# Designing a minibinder for an acyl carrier protein

The target is acyl carrier protein from Acidobacteriota.

Target sequence: MSESVSPEVLTRVLRTLAETQKLPFEQVTPEATFEQLNIDSLDGINILFALENEFDINIPDESARLVRNVRQLAEGVQKLINEKPAPAA

Starting binder sequence: SRERVERALRRTRMLIRFVKKPSQREELEKLERRIEEVLEKDDEEEQEEIIENINPEVQRILNQ

Predicted complex (target, then binder):
């Protein structure tokens, strides 16, 4: 059973990562690994913070450690969006 | 909301542990204290204000 991520969520994750890391938009692809993008632990914390605020979710640190590339990150974000209750109003 | 402010506090504390420059640490510690004060007062207006400002503040600090 595969986890599906919408193009909208994937695009927003890619943009958030590129903006947070100040990377060229073309360099941030779904297949890019965090190692290839030179994302260290401090960068990872900053990226998670940005994503949590972008999508109004809580990303467990343990789940983030299992993610190896941007696509997996976006899939995790989609899952968390699906699990949260509907926003007020 | 209080939950979003608590999220920001947790992330700020983690960033303090990993930054390498003393100036970055000092500014993050100031931010930590501001967030703690907002949580203690439990004032919704202050919570909304800090949530709006925290992303650009953190980005500025880390780019030093």
């Amino acid at each position: 059973m595969s986890e599906s991520v919408s193009p909208e969520v994937l695009t927003r994750v890619l943009r958030t990562l590129a903006e947070t890391q100040k990377l060229p938009f073309e360099q941030v692809t779904p297949e890019a690994t965090f190692e290839q993008l030179n994302i260290d632990s401090l960068d990872g914390i900053n990226i998670l913070f940005a994503l949590e605020n972008e999508f109004d979710i809580n990303i467990p640190d343990e789940s983030a450690r299992l993610v190896r590339n941007v696509r997996q990150l976006a899939e995790g974000v989609q899952k968390l969006i699906n699990e949260k209750p509907a926003p007020a109003a | 909301s209080r939950e979003r402010v608590e999220r920001a506090l947790r992330r700020t504390r983690m960033l303090i542990r990993f930054v390498k420059k003393p100036s970055q640490r000092e500014e993050l510690e100031k931010l930590e204290r501001r967030i703690e004060e907002v949580l203690e007062k439990d004032d919704e207006e202050e919570q909304e204000e800090i949530i709006e400002n925290i992303n650009p503040e953190v980005q500025r600090i880390l780019n030093q």

Every structure and binding outcome described here is a computational prediction, not a measurement.

## 1. p.Phe18Trp

The p.Phe18Trp variant's predicted affinity for the target is maintained. In the binder's first helix, Phe18 rests against target Ser41, Leu42 and Ile45. Tryptophan keeps Ser41 and Ile45 but loses Leu42, so the larger ring seems tolerated without adding anything. The starting design remains the incumbent, the best so far.

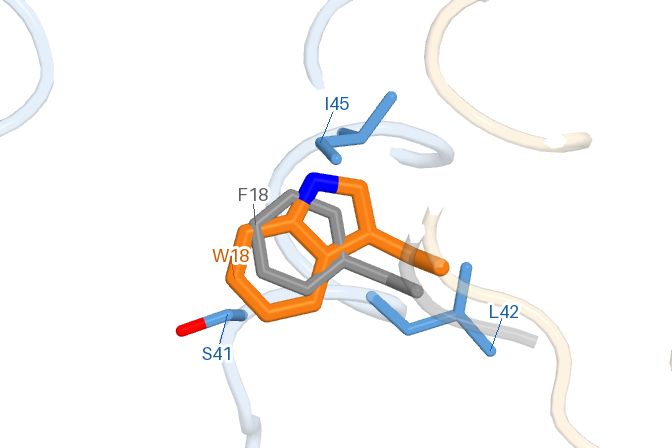
Binder p.Phe18Trp beside target Ser41, Leu42 and Ile45, with the old side chain gray, the new one orange and target residues blue. Each close-up shows one of several predicted models, with close polar atoms joined by dashes; the description keeps to bonds found in a majority of the models.

## 2. p.Val19Trp and p.Asn55Ser

Given p.Val19Trp and p.Asn55Ser, binding is expected to diminish. In the incumbent, loop residue Val19 touches target Leu42, while Asn55 in the third helix meets target Phe49 and hydrogen-bonds to Asn53. The variant cannot be placed reliably, and either substitution could be responsible.

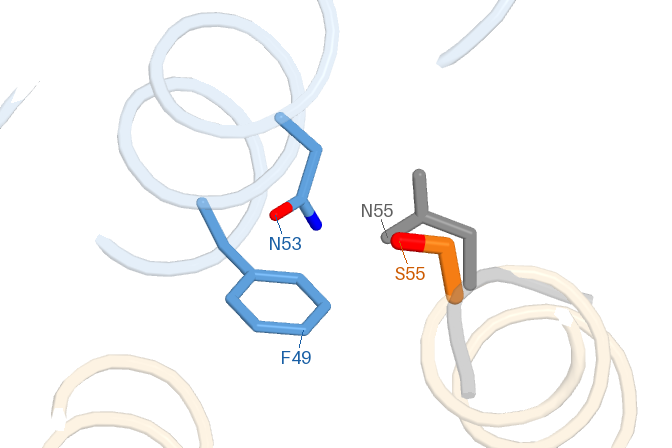
Binder p.Asn55Ser, laid onto the incumbent's pose, near target Phe49 and Asn53.

## 3. p.Asn63Phe

Relative to the incumbent, p.Asn63Phe seems to leave predicted complex formation unaffected. Asn63, late in the binder's third helix, only grazes target Lys22. Phenylalanine lies against target Thr20, Gln21 and Lys22, but this added contact brings no evident benefit and is not kept.

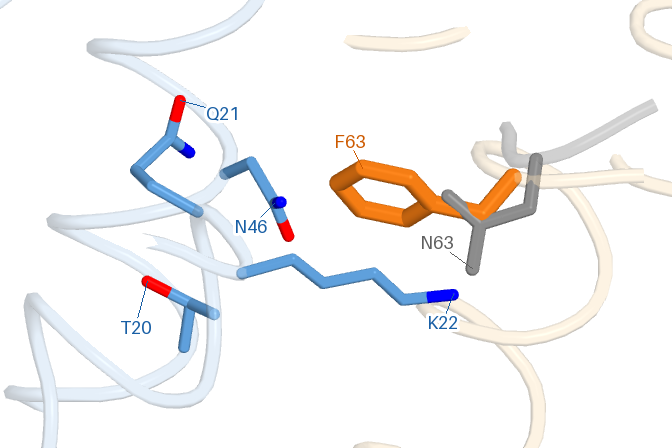
Binder p.Asn63Phe with target Thr20, Gln21 and Lys22.

## 4. p.Glu3Gln and p.Arg11Val

With p.Glu3Gln and p.Arg11Val, computed affinity decreases. Binder Glu3 hardly reaches target Asn58. Binder Arg11, also in the first helix, lies against target Leu48 and Phe49, forms salt bridges with Glu52 and Asp61, and hydrogen-bonds to the Ile59 backbone. Valine cannot supply those polar interactions, although no dependable complex emerges to show which change matters.

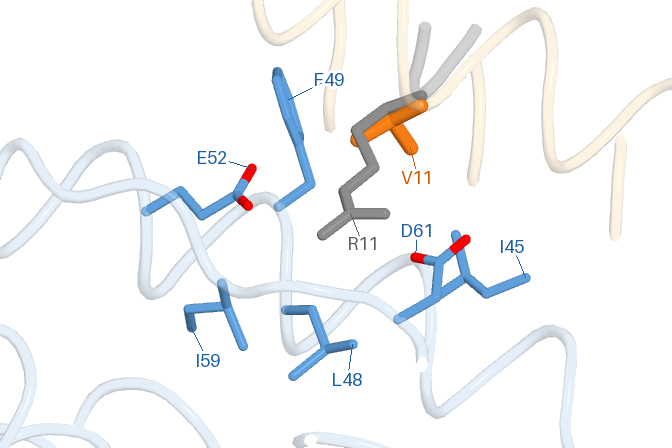
Binder p.Arg11Val among target Leu48, Phe49, Glu52, Ile59 and Asp61.

## 5. p.Arg7Lys

Given p.Arg7Lys, expected binding is unaltered. From the binder's first helix, Arg7 forms a salt bridge with target Asp56 and hydrogen-bonds to Asn58 and the Ile57 backbone. Lysine keeps the Asn58 bond but switches to target Glu52 and the Ile59 backbone. One polar network apparently replaces another, and the incumbent stands.

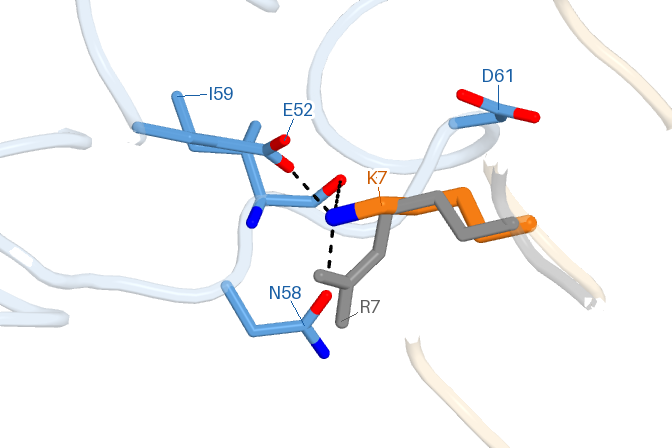
Binder p.Arg7Lys near target Glu52, Asn58 and Ile59, with the old binder laid onto the new pose.

## 6. p.Leu15Trp

Relative to the incumbent, p.Leu15Trp is predicted to disfavor complex formation. Leu15, in the binder's first helix, makes a hydrophobic contact with target Ile45. Tryptophan is also hydrophobic but may be too bulky here, an inference only, since the variant's placement is uncertain.

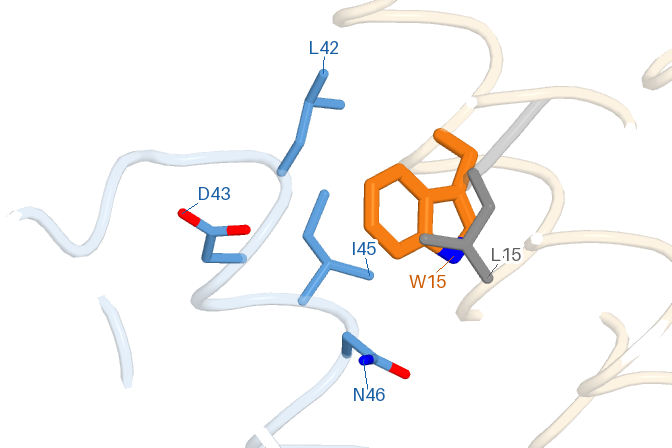
Binder p.Leu15Trp beside target Leu42, Ile45 and Asn46.

## 7. p.Met14Tyr and p.Leu62Arg

The modelled affinity of the variant carrying p.Met14Tyr and p.Leu62Arg decreases. In the incumbent, first-helix Met14 touches target Ile45 and Asp61, and third-helix Leu62 touches target Asn46. A rigid ring or a new charge might disturb this packing, but no trustworthy structure separates these possibilities.

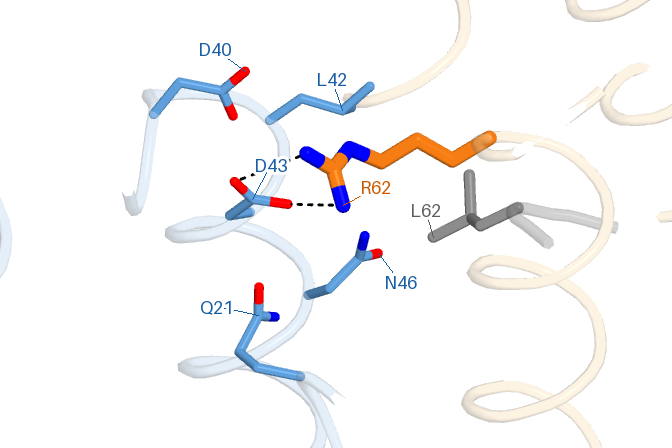
Binder p.Leu62Arg near target Leu42, Asp43 and Asn46.

## 8. p.Arg11Gly and p.Val19Ile

Given p.Arg11Gly and p.Val19Ile, binding is expected to improve. Glycine gives up arginine's salt bridges and backbone hydrogen bond, merely brushing target Phe49. Binder Ile19 keeps valine's contact with target Leu42, using a larger hydrophobic side chain. Elsewhere, binder Leu15 gains contact with Phe49 while binder Ala8 and Asn55 lose it.

These contacts do not readily explain the gain, and neither substitution can be credited alone. Both enter the new incumbent.

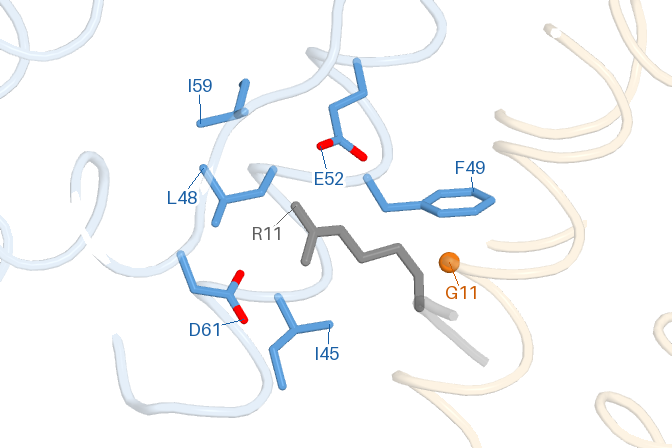
Binder p.Arg11Gly with target Phe49, Glu52, Ile59 and Asp61.

## 9. p.Thr12Ser and p.Leu15Glu

Relative to the new incumbent, p.Thr12Ser with p.Leu15Glu strongly disfavors predicted complex formation. Binder Thr12 only skims target Phe49, whereas binder Leu15 sits against target Ile45, Asn46 and Phe49. No convincing bound arrangement is found. Burying a carboxylate on this largely nonpolar patch is plausibly costly, though serine may contribute.

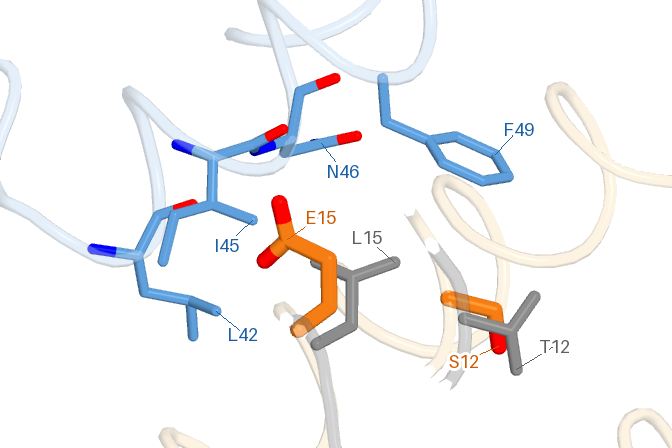
Binder p.Leu15Glu and p.Thr12Ser, laid onto the incumbent's pose, near target Ile45, Asn46 and Phe49.

## 10. p.Leu62Phe

The p.Leu62Phe variant's computed affinity is maintained. Phenylalanine preserves leucine's contact with target Asn46 and adds Leu42. Meanwhile, binder Gln59 leaves target Thr20 and trades its hydrogen bond to Asn46 for one to the target's Glu19 backbone. Gains and losses may cancel, and leucine stays.

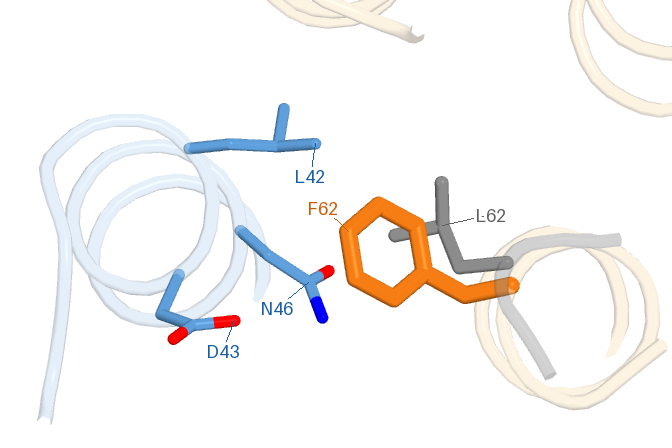
Binder p.Leu62Phe beside target Leu42, Asp43 and Asn46.

## 11. p.Arg4Val

Given p.Arg4Val, expected binding is greatly diminished. Arg4, early in the binder's first helix, lies against target Asp56 and forms a salt bridge with it. Valine is short and uncharged, and the variant has no well-defined docking position. This single substitution suggests that the charge pair is an important anchor.

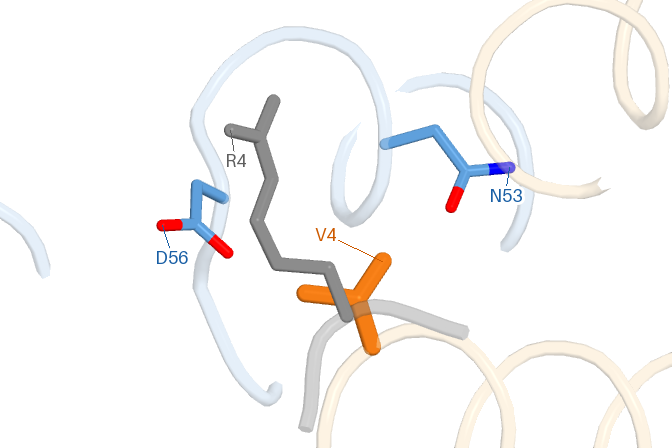
Binder p.Arg4Val near target Asn53 and Asp56.

## 12. p.Thr12Val

Relative to the incumbent, p.Thr12Val appears to leave modelled complex formation unchanged. Replacing a hydroxyl with a methyl group turns this first-helix residue's glancing contact with target Phe49 into closer packing. Binder Leu15 loses its own contact with that ring, perhaps offsetting the gain, and threonine is retained.

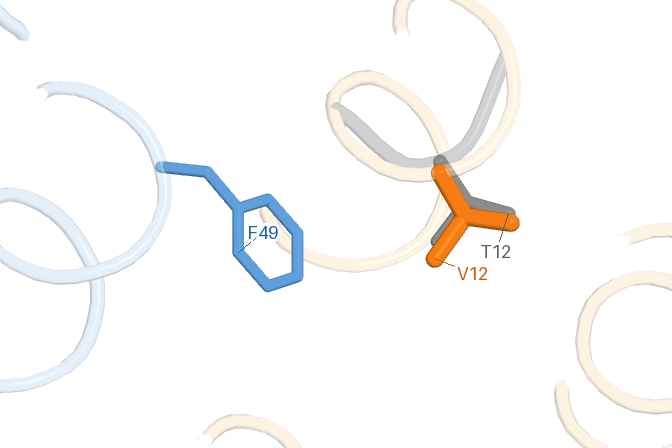
Binder p.Thr12Val beside target Phe49.

## 13. p.Phe18Glu and p.Ile19Asp

With p.Phe18Glu and p.Ile19Asp, predicted affinity falls sharply. The incumbent's Phe18 and Ile19 cover target Ile45 and Leu42, respectively. Carboxylates are poor partners for these hydrocarbon side chains and may also be repelled by the acidic target. The variant yields no reliable complex, and each substitution's share is unknown.

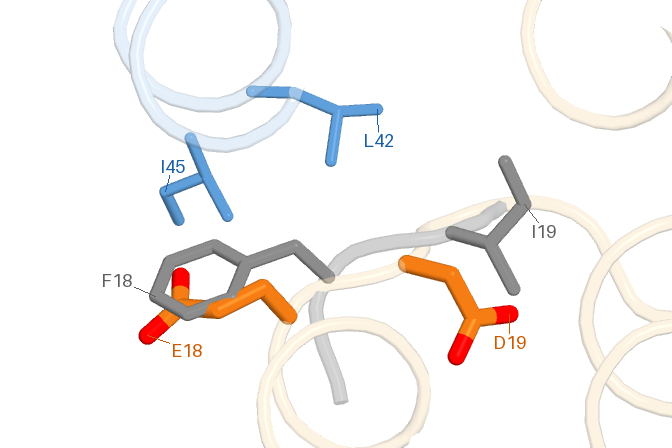
Binder p.Phe18Glu and p.Ile19Asp with target Leu42 and Ile45.

## 14. p.Asn55Phe

Given p.Asn55Phe, the prediction is for improved binding. Binder Asn55 touches target Ala50 and hydrogen-bonds to its backbone and to Asn53. Phenylalanine gives up those bonds and settles against target Phe49, Ala50 and Asn53. Covering this surface with an aromatic ring seems to outweigh both the lost bonds and losses elsewhere, including binder Leu15's contact with Phe49. The substitution joins the incumbent.

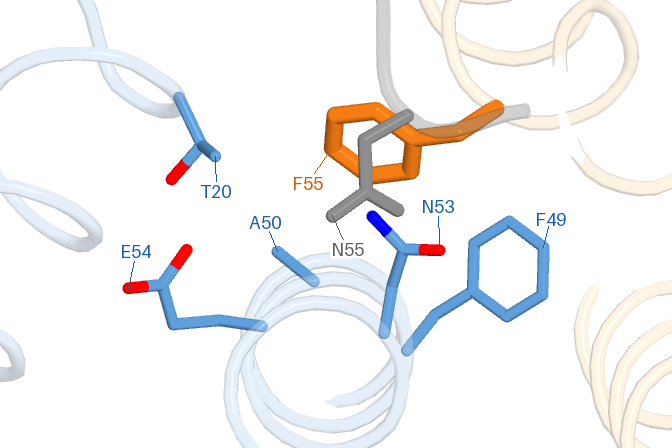
Binder p.Asn55Phe among target Phe49, Ala50 and Asn53.

## 15. p.Gly11Arg

Relative to the incumbent, p.Gly11Arg is predicted to favor complex formation. Where glycine scarcely reaches target Phe49, arginine recovers the packing against target Leu48 and Phe49, the salt bridges to Glu52 and Asp61, and the Ile59 backbone bond. Its aliphatic stem and charged tip seem well matched to this mixed surface.

Arginine is carried forward. Its advantage hints that design 8 benefits from p.Val19Ile, although that substitution is not tested alone.

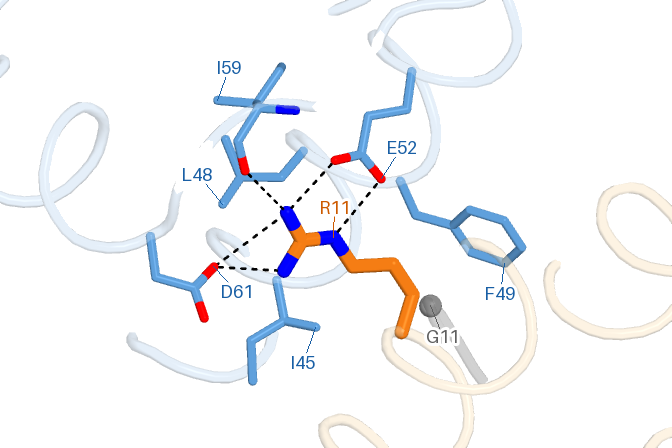
Binder p.Gly11Arg among target Leu48, Phe49, Glu52, Ile59 and Asp61.

## 16. p.Asn63Ser

The p.Asn63Ser variant's modelled affinity holds steady. Serine, like asparagine, makes only marginal contact with target Lys22. Together with design 3, this suggests that binder position 63 contributes little. The incumbent is unchanged.

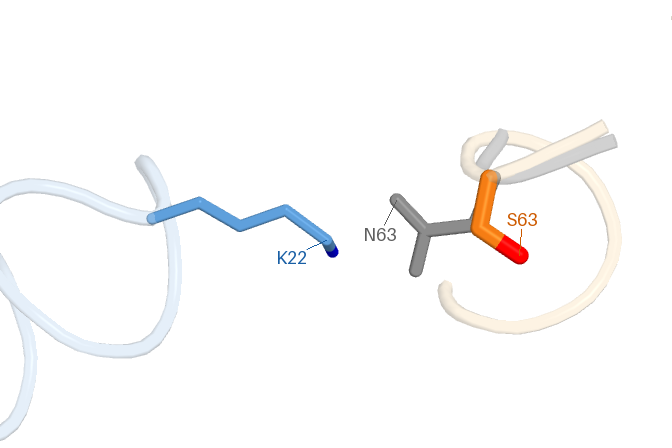
Binder p.Asn63Ser near target Lys22.

## 17. p.Arg11Leu and p.Ile19Val

Given p.Arg11Leu and p.Ile19Val, binding is expected to be much weaker. Leucine meets target Ile45, Leu48 and Phe49 but loses arginine's polar links to Glu52, Asp61 and Ile59. Valine still touches target Leu42. The lost links may matter, but design 8 improves without them, so the smaller side chain at binder position 19 may share responsibility.

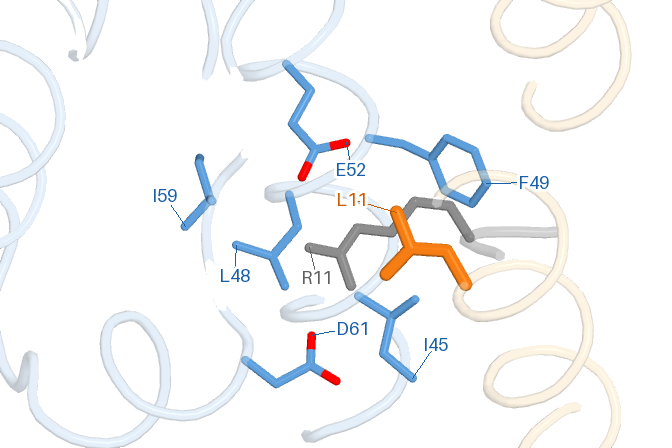
Binder p.Arg11Leu with target Ile45, Leu48, Phe49, Glu52 and Asp61.

## 18. p.Phe18Lys

Relative to the incumbent, p.Phe18Lys strongly disfavors computed complex formation. Lysine stays against target Ser41 and adds a hydrogen bond to it, but abandons phenylalanine's contacts with Leu42 and Ile45. Binder Arg7 also loses its salt bridge to target Asp56. The new bond apparently cannot repay these losses, and phenylalanine stays.

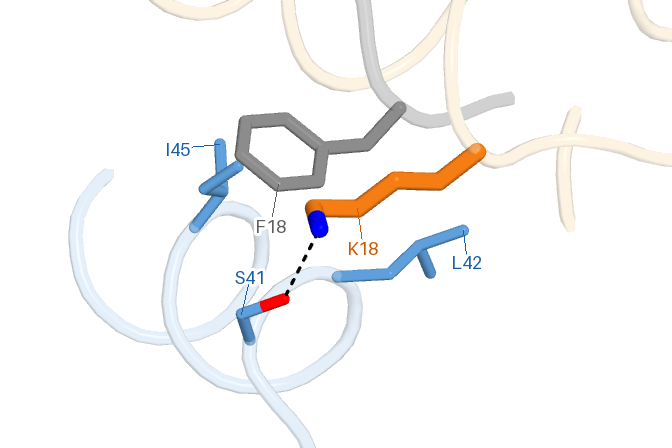
Binder p.Phe18Lys beside target Ser41, Leu42 and Ile45.

## What this target wants from a binder

The overall best is design 15, which carries p.Val19Ile and p.Asn55Phe and is predicted to bind far better than the starting design.

Final binder sequence: SRERVERALRRTRMLIRFIKKPSQREELEKLERRIEEVLEKDDEEEQEEIIENIFPEVQRILNQ

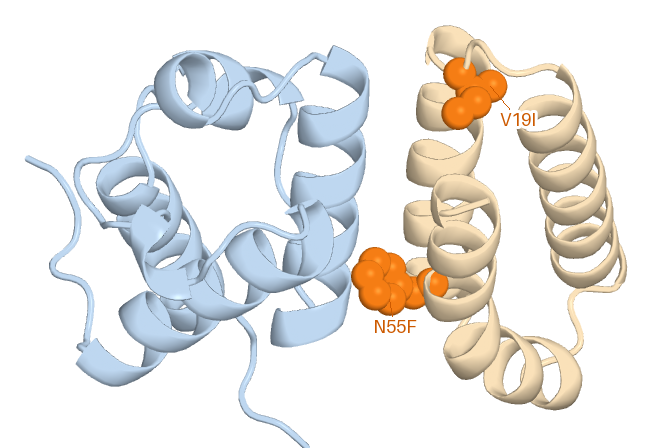
The whole final complex, with the target pale blue, the binder pale orange and side chains that differ from the start as orange spheres.

The predictions favor positive charge from the binder's first helix: Arg4 opposite target Asp56, Arg11 opposite target Glu52 and Asp61, and either arginine or lysine at position 7. They also favor hydrophobic cover for target Leu42 and Ile45, supplied by binder Leu15, an aromatic ring at 18 and Ile19. In the third helix, they prefer phenylalanine to asparagine at binder position 55, against target Phe49, Ala50 and Asn53.

They argue against valine at binder position 4, tryptophan at 15 and lysine at 18. Acidic residues at 15, 18 and 19, and valine or leucine at 11, also look unfavorable, though that evidence comes from paired substitutions. Extra packing at binder positions 12, 62 and 63 is tolerated but brings no predicted gain.